Q: The target is a BNR/Asp-box repeat protein from Actinomycetota, with this sequence: MTGTSLVFVECALGIVAVDLDGEAVVGFASDARLERPALELALPLVLDADVHGSTVVAVVDRRPPLIVSSDGGGSWREAGGGLPPGRAVAISPQHPDRILFATAERLYLSEDGGRFWRALAPELIDVTRVAWDAGE

The starting design is an antibody Fv: VH: QVQLVQSGAEVKKPGSSVKVSCKASGYTFKYAMYHWVRQAPGQGLEWMGIIAPIYNVTFYNQRFKGRVTITADESTSTAYMELSSLRSEDTAVYYCARSTKGDQALDYWGQGTLVTVSS VL: DIVMTQTPLSLSVTPGQPASISCRSSQSLVYNNGNNLLHWYLQKPGQSPQLLIYKASNRFSGVPDRFSGSGSGTDFTLKISRVEAEDVGVYYCMQGLNWPLTFGQGTKLEIK

Modelled complex:
Amino acid sequence: MTGTSLVFVECALGIVAVDLDGEAVVGFASDARLERPALELALPLVLDADVHGSTVVAVVDRRPPLIVSSDGGGSWREAGGGLPPGRAVAISPQHPDRILFATAERLYLSEDGGRFWRALAPELIDVTRVAWDAGE
Amino acid sequence: QVQLVQSGAEVKKPGSSVKVSCKASGYTFKYAMYHWVRQAPGQGLEWMGIIAPIYNVTFYNQRFKGRVTITADESTSTAYMELSSLRSEDTAVYYCARSTKGDQALDYWGQGTLVTVSS
Amino acid sequence: DIVMTQTPLSLSVTPGQPASISCRSSQSLVYNNGNNLLHWYLQKPGQSPQLLIYKASNRFSGVPDRFSGSGSGTDFTLKISRVEAEDVGVYYCMQGLNWPLTFGQGTKLEIK
């Protein structure tokens, strides 16, 4: 029963809550807010992005599907080698080394700023957005 | 051809329970959500609750105060609604309906099941 | 709960003439993607409800194009450009935004 283990996923069924510790969908979250200010990146093929401090993570329409900056967008490294095409990304506001990445059907979690990724158990349907349960 | 076929009419006494079934065909059962809606004679439509079988998660209209239980059995492609502690005002036609999107449009409905509660 | 109010509650129409039904919600039905989560159903005599219009203005598969939906926010309208005998029944609006999902009271359409 950890108070910060929930994430919210917008998908074909609506918005669902996923418990990261249990790796399970635990309920509907139709009142969750997944909107965040749009990021304008001077990069081609960006599908989604998030920022926390000097960390910027972007989903790109190519392989590998992620790029990460630690200097506010001044330089970038590739991330997510071997992962499928991406749809959405979110940085934990409480722990910015924790990054949630979604394909259309799966969630992936990094605990080290995007260097290593693990697949989470739940099957999802047509994911469009993700967000951490850290308030607004 | 999407189809929802419900169990037959039932006559029940006050204080008992009823369980209505809704068998789905023509699509993959677990990727849809199933709603239950009732209609008392001559009255409008009242939403009772929803299940998403893929995750086994439910939400219930609080008007029923825990008297409603919605379940699903993927192996038979069947959703169920059980209403307990029946009262005469629970006499109604009970419909199952499906949605496949977060907009919650109810695109296909079962034929309805009349439940009559009388002493 | 979001309250849905339909007007009129009863409508008698000469065949071939237009009909219009209003639905008002107690709060905005705009979802975060801009869609209006308002749906229209027809319940013909002795039948289950059937979906006509979803997301305010989209006709469901097989629905004749004499049916159209419009509106946004809290005010919505269903129009039938030329009423036919098969259109008799009770029309319901429903909001799909918040649980519990809620219906309007219904509008009974009759041919005079």
């Amino acid at each position: 029963m950890t108070g910060t283990s929930l994430v919210f996923v917008e998908c074909a069924l609506g918005i669902v809550a996923v418990d990261l510790d249990g790796e399970a969908v635990v309920g509907f979250a139709s009142d969750a807010r997944l909107e965040r200010p749009a990021l304008e990146l001077a990069l081609p093929l960006v599908l989604d992005a998030d920022v926390h401090g000097s960390t910027v993570v972007a989903v790109v329409d190519r392989r590998p599907p992620l790029i990460v900056s630690s200097d506010g967008g001044g330089s970038w490294r590739e991330a997510g080698g071997g992962l499928p095409p991406g749809r959405a990304v979110a940085i934990s506001p409480q722990h910015p080394d924790r990054i949630l990445f979604a394909t259309a059907e799966r969630l992936y979690l990094s605990e080290d700023g995007g260097r290593f990724w693990r697949a989470l158990a739940p099957e999802l349907i047509d994911v469009t957005r993700v967000a951490w349960d850290a308030g607004e | 051809q999407v189809q929802l076929v419900q169990s037959g009419a039932e006559v029940k006494k006050p204080g008992s329970s009823v369980k209505v079934s809704c068998k789905a065909s023509g699509y993959t059962f677990k990727y849809a959500m199933y709603h239950w809606v009732r209609q008392a004679p001559g009255q409008g439509l009242e939403w009772m609750g929803i299940i998403a079988p893929i995750y086994n998660v439910t939400f219930y209209n609080q008007r029923f105060k825990g008297r409603v239980t919605i379940t699903a059995d993927e192996s038979t492609s069947t959703a169920y609604m059980e209403l307990s502690s029946l009262r005469s005002e629970d006499t109604a036609v009970y419909y199952c309906a499906r949605s496949t999107k977060g907009d919650q449009a109810l695109d296909y409905w079962g034929q309805g099941t009349l439940v009559t509660v009388s002493s | 709960d979001i309250v849905m109010t339909q007007t009129p509650l009863s409508l008698s129409v000469t065949p071939g003439q237009p009909a219009s039904i209003s639905c008002r919600s107690s709060q905005s039905l705009v979802y975060n993607n801009g869609n209006n989560l308002l749906h229209w159903y027809l319940q013909k005599p002795g039948q289950s409800p059937q979906l006509l219009i979803y997301k305010a203005s989209n006709r469901f598969s097989g629905v004749p194009d004499r049916f159209s939906g419009s509106g946004s926010g809290t005010d919505f309208t269903l129009k039938i450009s030329r009423v036919e005998a098969e259109d008799v029944g009770v029309y319901y609006c429903m909001q799909g935004l918040n649980w519990p999902l809620t219906f309007g009271q219904g509008t009974k359409l009759e041919i005079k």

How does it sit on the target?

A: Every structure and outcome here is a computed prediction, with no lab measurement behind it. Numbering runs sequentially along each chain, not by an antibody scheme.

VH covers a largely hydrophobic patch. In CDR-H2, VH A52 meets target F28, VH V57 lies along the target strand from V26 to F28, and VH Y55 rests against target L13 and V25. In CDR-H1, VH M33 touches target L13 and F28, while VH K30 and Y31 reach target E123. VH G102 in CDR-H3 makes a backbone hydrogen bond with target A12. In CDR-L1, VL Y31 hydrogen-bonds to target E10, and VL N32 touches target E35.

Q: Besides packing against target L13 and V25, VH Y55 hydrogen-bonds to the backbone of target E123. Is VH Y55N worth making?

A: Probably not; binding is predicted to fall steeply, and the design has no reliable placement on the target. Asparagine is likely too short and polar to replace a ring that covers hydrophobic residues while reaching the backbone.

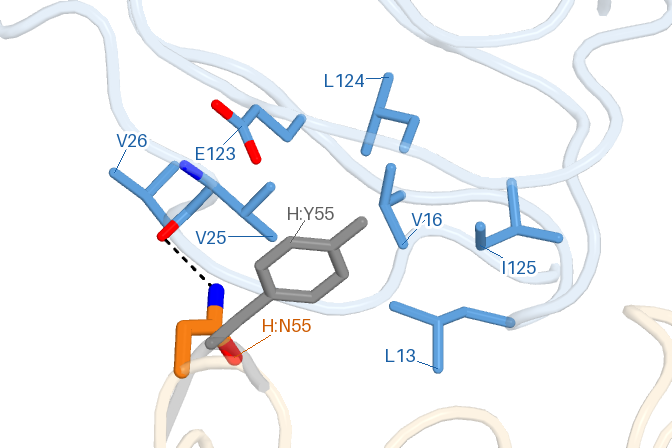
VH Y55N near target L13, V25 and E123, with the old side chain gray, the new one orange and target residues blue. These views use one predicted model apiece and draw its polar contacts as dashes; the description keeps to bonds found in a majority of the models.

Q: VH Y31 hydrogen-bonds to target E123 and leans on target I125. How does VH Y31F affect the favourability of binding?

A: It is predicted to go up, and this design becomes the reference. Phenylalanine gives up the hydrogen bond but stays against I125. Elsewhere, VH V57 gains target V25, VH Q104 bonds to the backbone of target L13, and VL Y31 meets target D31. The hydroxyl seems dispensable, and removing it may let the other loops settle closer.

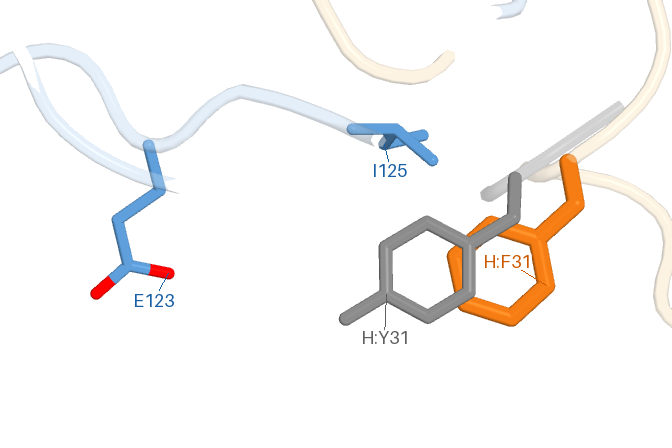
VH Y31F beside target E123 and I125.

Q: VH V57 now spans target V25, V26, G27 and F28. Would VH V57L outcompete the reference?

A: No, it is expected to lose badly, and no dependable bound arrangement emerges. Leucine is also hydrophobic, but it branches farther from the backbone, a shape that may fit this strand poorly.

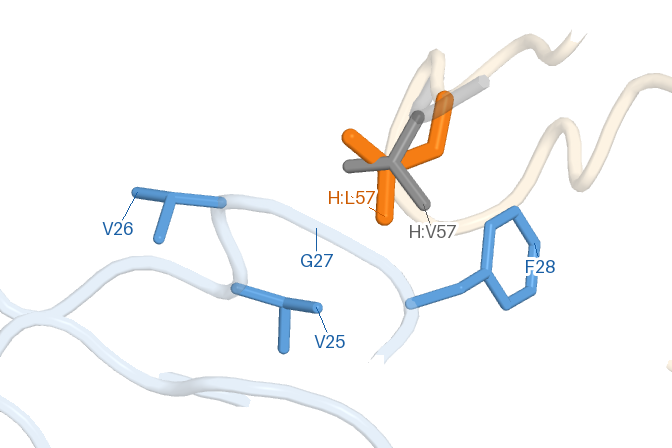
VH V57L with target V25, V26, G27 and F28.

Q: In CDR-L3, VL L97 only grazes target D31. Is VL L97I worthwhile?

A: Probably not; a large drop in binding is predicted. Isoleucine keeps no consistent contact with the target. VL Y31 also loses target D31, and VL N32 loses its packing against target R129, so the altered branching may disturb the neighbouring CDR-L1.

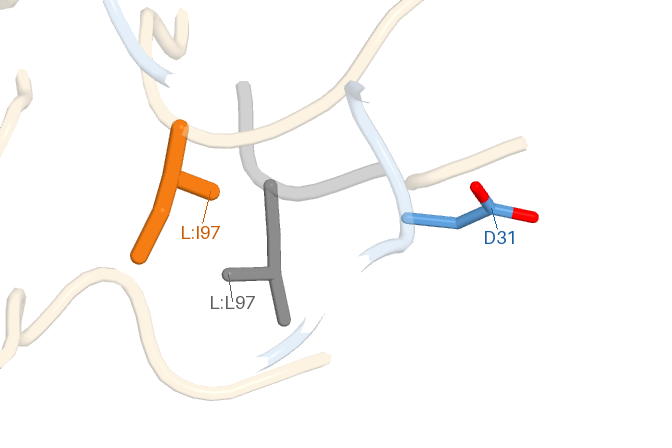
VL L97I next to target D31.

Q: In the reference, VH Y55 touches target L13, V25 and L124 and bonds to the backbone of target E123. What does VH Y55R do to the favourability of binding?

A: It goes down sharply in the prediction, leaving the binding mode uncertain. Arginine might seem suited to a nearby glutamate, but tyrosine's partner is that residue's backbone. A flexible, charged chain probably cannot reproduce the ring's packing.

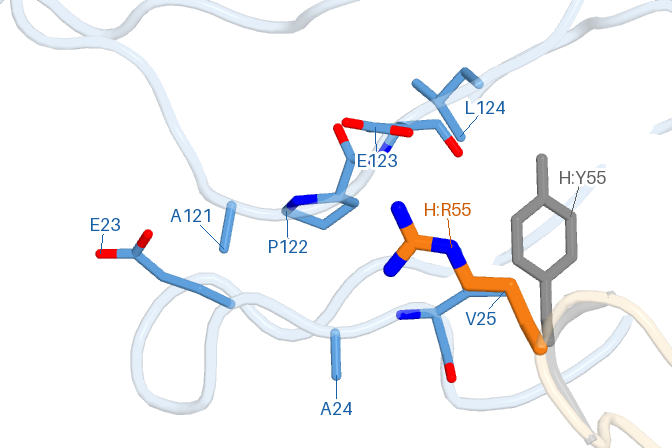
VH Y55R laid onto the earlier design's pose, near target E23, V25, E123 and L124.

Q: VH Q104 in CDR-H3 hydrogen-bonds to the backbone of target L13. Would VH Q104Y beat the reference for the target?

A: Yes, plausibly; it is predicted to bind better and becomes the reference, keeping VH F31. Tyrosine also bonds to that backbone, so the contacts alone do not explain the gain. A rigid ring may hold the bonding group more steadily.

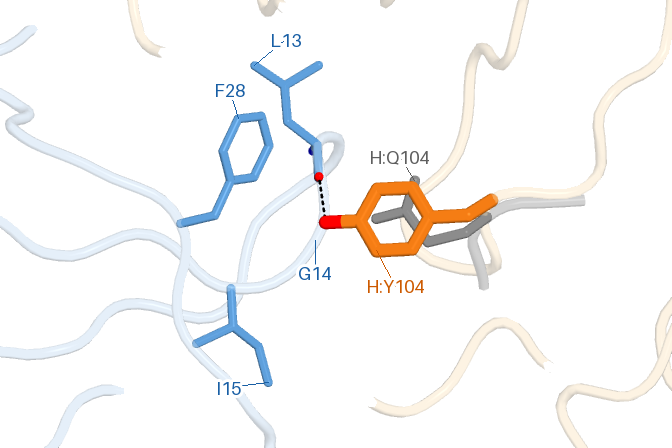
VH Q104Y among target L13, G14, I15 and F28.

Q: VH I50 in CDR-H2 sits against target F28. Is VH I50F worth it?

A: Probably not; predicted binding is much weaker. The new ring finds no lasting target contact. Two aromatic rings can pack well, but this position may lack the room or the angle.

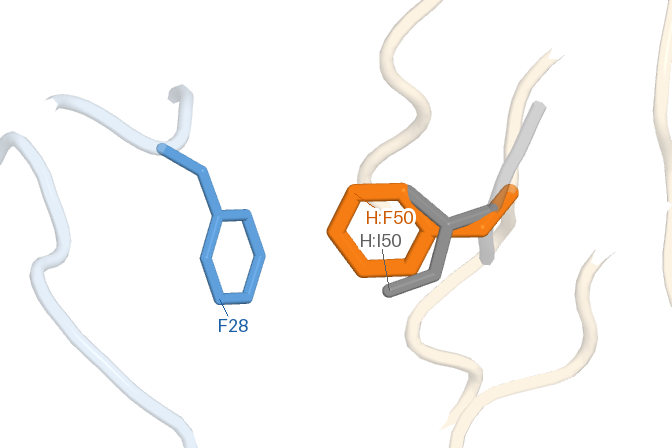
VH I50F beside target F28.

Q: VH F31 now just brushes target L13 and I125, and VH Y104 bonds to the backbone of target L13. How is favourability affected by VH F31M with VH Y104I?

A: It is computed to fall a long way. VH M31 packs against target I125, while VH I104 only skims target L13. Isoleucine's side chain cannot hydrogen-bond, which is a plausible cause, though the pair leaves the blame unassigned.

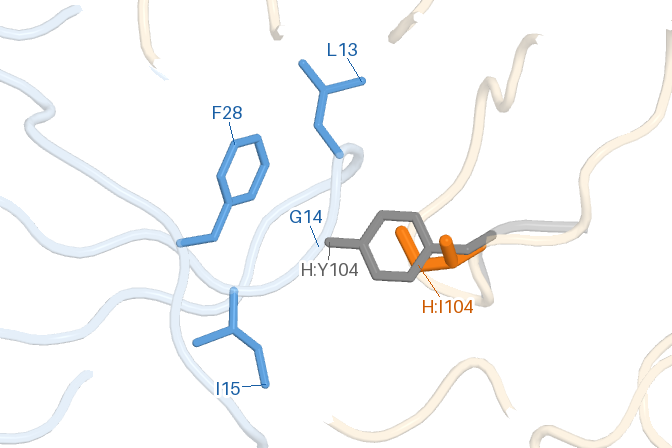
VH Y104I with target L13, G14, I15 and F28.

Q: VH V57 still lies along target V25 to F28. Would VH V57Y win against the reference?

A: No, it is predicted to lose by a wide margin. Tyrosine keeps target V26 to F28 but misses V25. VH K30 gains a salt bridge to target E123, and VH I54 meets target E123 and I125. However, VH I50 leaves target F28, and the hydrogen bonds from VH Y104 to target L13 and VL Y31 to target E10 disappear. The bulky ring may tilt the whole Fv.

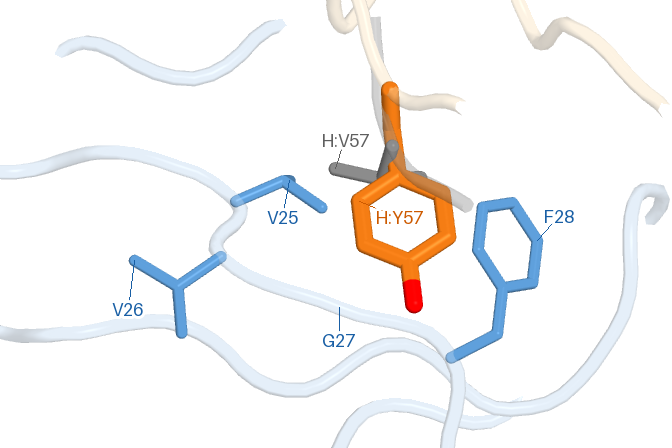
VH V57Y along target V25 to F28.

Q: VL Y31 bonds to target E10 and packs against target E10, I15 and D31. Is VL Y31D worth making together with VH V57I, at the valine covering target V25 to F28?

A: Probably, yes. A gain in binding is predicted, and both substitutions enter the reference. VH I57 covers the same stretch, while VL D31 makes only glancing contact with target D31. Isoleucine keeps valine's branch at the beta carbon and may fill the space better, but neither substitution can be credited alone.

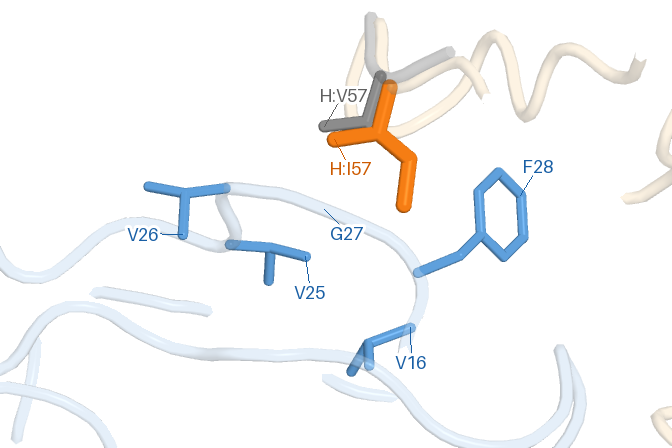
VH V57I near target V16 and V25 to F28.

Q: VH I50 touches target F28, and VH I57 spans target V25 to F28. What happens to favourability with VH I50L plus VH I57L?

A: It is predicted to drop greatly. VH L50 still meets target F28, and VH L57 keeps target V26 to F28 but loses V25. This agrees with the earlier leucine at VH 57, although VH I50L may contribute.

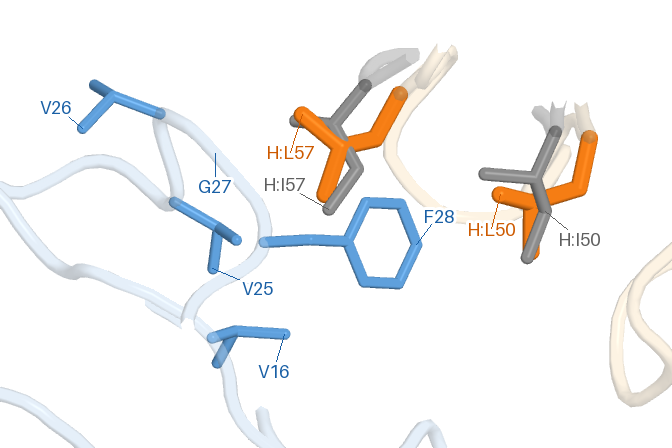
VH I57L and VH I50L with target V16 and V25 to F28.

Q: VL L97 rests on target D31, with VH I57 on its strand. Would VH I57R with VL L97T outcompete the reference?

A: No, it is expected to fall far behind, with no trustworthy placement to inspect. Arginine puts charge on a hydrophobic stretch and threonine shortens the VL side chain; either could be responsible.

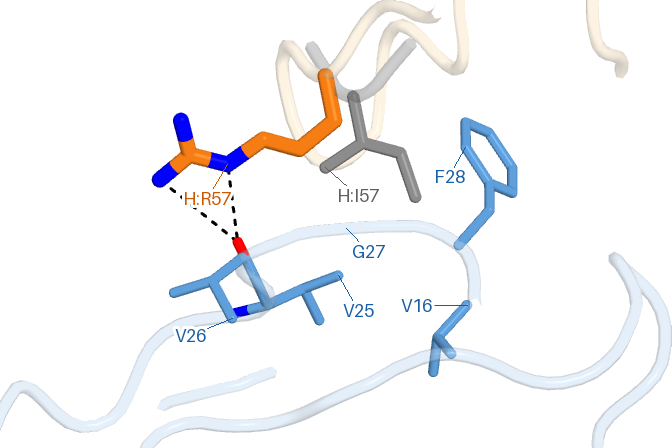
VH I57R beside target V16 and V25 to F28.

Q: VH G102 bonds backbone to backbone with target A12. Is VH G102L worthwhile alongside VH I57F, which replaces the isoleucine on target V25 to F28?

A: Probably not; a severe loss of binding is predicted, and the bound geometry is unresolved. Phenylalanine may crowd the strand, or leucine may prevent a close approach that glycine allows.

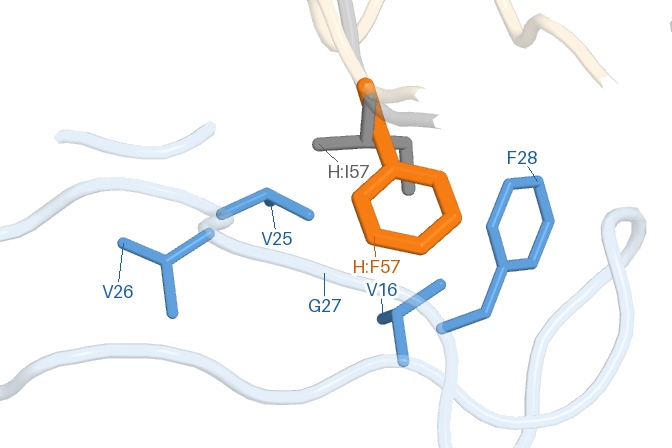
VH I57F laid onto the earlier design's pose, with target V16 and V25 to F28.

Q: VH Y104 now packs against target L13 as well as bonding to its backbone. How does VH Y104W change favourability?

A: It goes down steeply in the prediction. Tryptophan touches target L13, G14 and F28 but lacks the hydrogen bond. Broader packing apparently cannot replace the bond that glutamine and tyrosine both make.

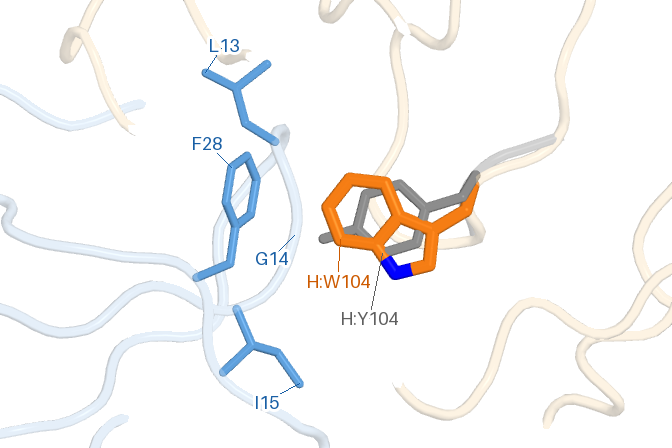
VH Y104W among target L13, G14, I15 and F28.

Q: VL W99 in CDR-L3 lies against target F28 and bonds to the backbone of target A29, while VH I57 covers target V25 to F28. Would VH I57N with VL W99M beat the reference?

A: No, it is predicted to lose heavily. VH N57 bonds to the backbone of target G27 and touches G27 and F28, giving up V25 and V26. VL M99 keeps target F28 and bonds through its own backbone to target S30, but the A29 bond is gone. VH F59 also loses target F28. Thinner hydrophobic cover is a likely cause, from either substitution or both.

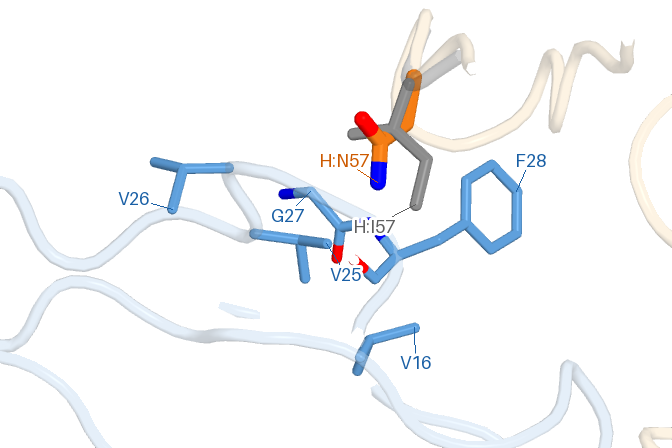
VH I57N near target V16 and V25 to F28.

Q: VL N33 in CDR-L1 hydrogen-bonds to target E10 and R129. Is VL N33T worth it?

A: Not for binding; essentially no change is expected, so the reference stays. Threonine only lightly touches those residues, suggesting that the bonds add little, perhaps because water serves these charged groups equally well.

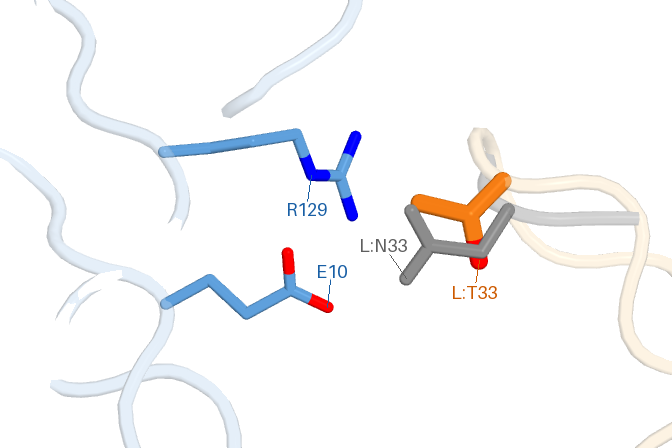
VL N33T with target E10 and R129.

Q: Which design comes out best overall?

A: The one carrying VH Y31F, VH V57I, VH Q104Y and VL Y31D. It is predicted to bind far better than the start, with a confidently modelled interface. Its sequences are: VH: QVQLVQSGAEVKKPGSSVKVSCKASGYTFKFAMYHWVRQAPGQGLEWMGIIAPIYNITFYNQRFKGRVTITADESTSTAYMELSSLRSEDTAVYYCARSTKGDYALDYWGQGTLVTVSS VL: DIVMTQTPLSLSVTPGQPASISCRSSQSLVDNNGNNLLHWYLQKPGQSPQLLIYKASNRFSGVPDRFSGSGSGTDFTLKISRVEAEDVGVYYCMQGLNWPLTFGQGTKLEIK

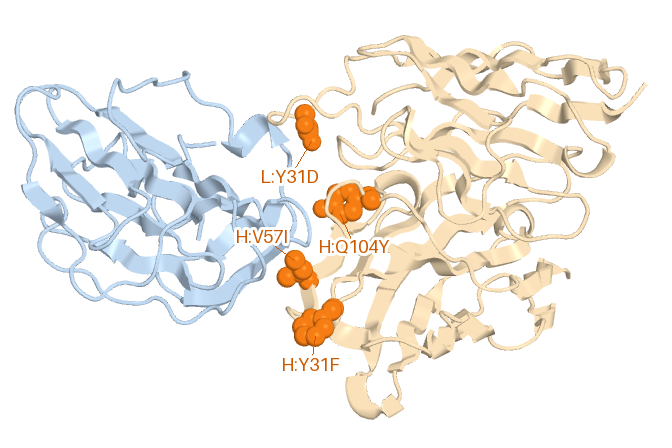
The whole final complex, with the target pale blue, the binder pale orange and side chains that differ from the start as orange spheres.

Q: What does this target want from a binder?

A: The predictions favour closely fitted hydrophobic cover over target L13 and the strand from V25 to F28. Target F28 is surrounded by VH M33, I50, A52, I57 and F59 and VL W99. VH 57 does best with beta-branched isoleucine or valine, and VH 50 with isoleucine. Tyrosine is favoured at VH 55 and VH 104, where it combines packing with a hydrogen bond to the target backbone, whereas phenylalanine is preferred at VH 31. VL 97 favours leucine, and VL 33 accepts asparagine or threonine.

They argue against leucine or tyrosine at VH 57, asparagine or arginine at VH 55, phenylalanine at VH 50, tryptophan at VH 104 and isoleucine at VL 97. Keeping VH G102 and VL W99 looks prudent, though that rests on paired substitutions. Shape appears to matter as much as hydrophobicity here, since even moving a branch can bring a large predicted loss.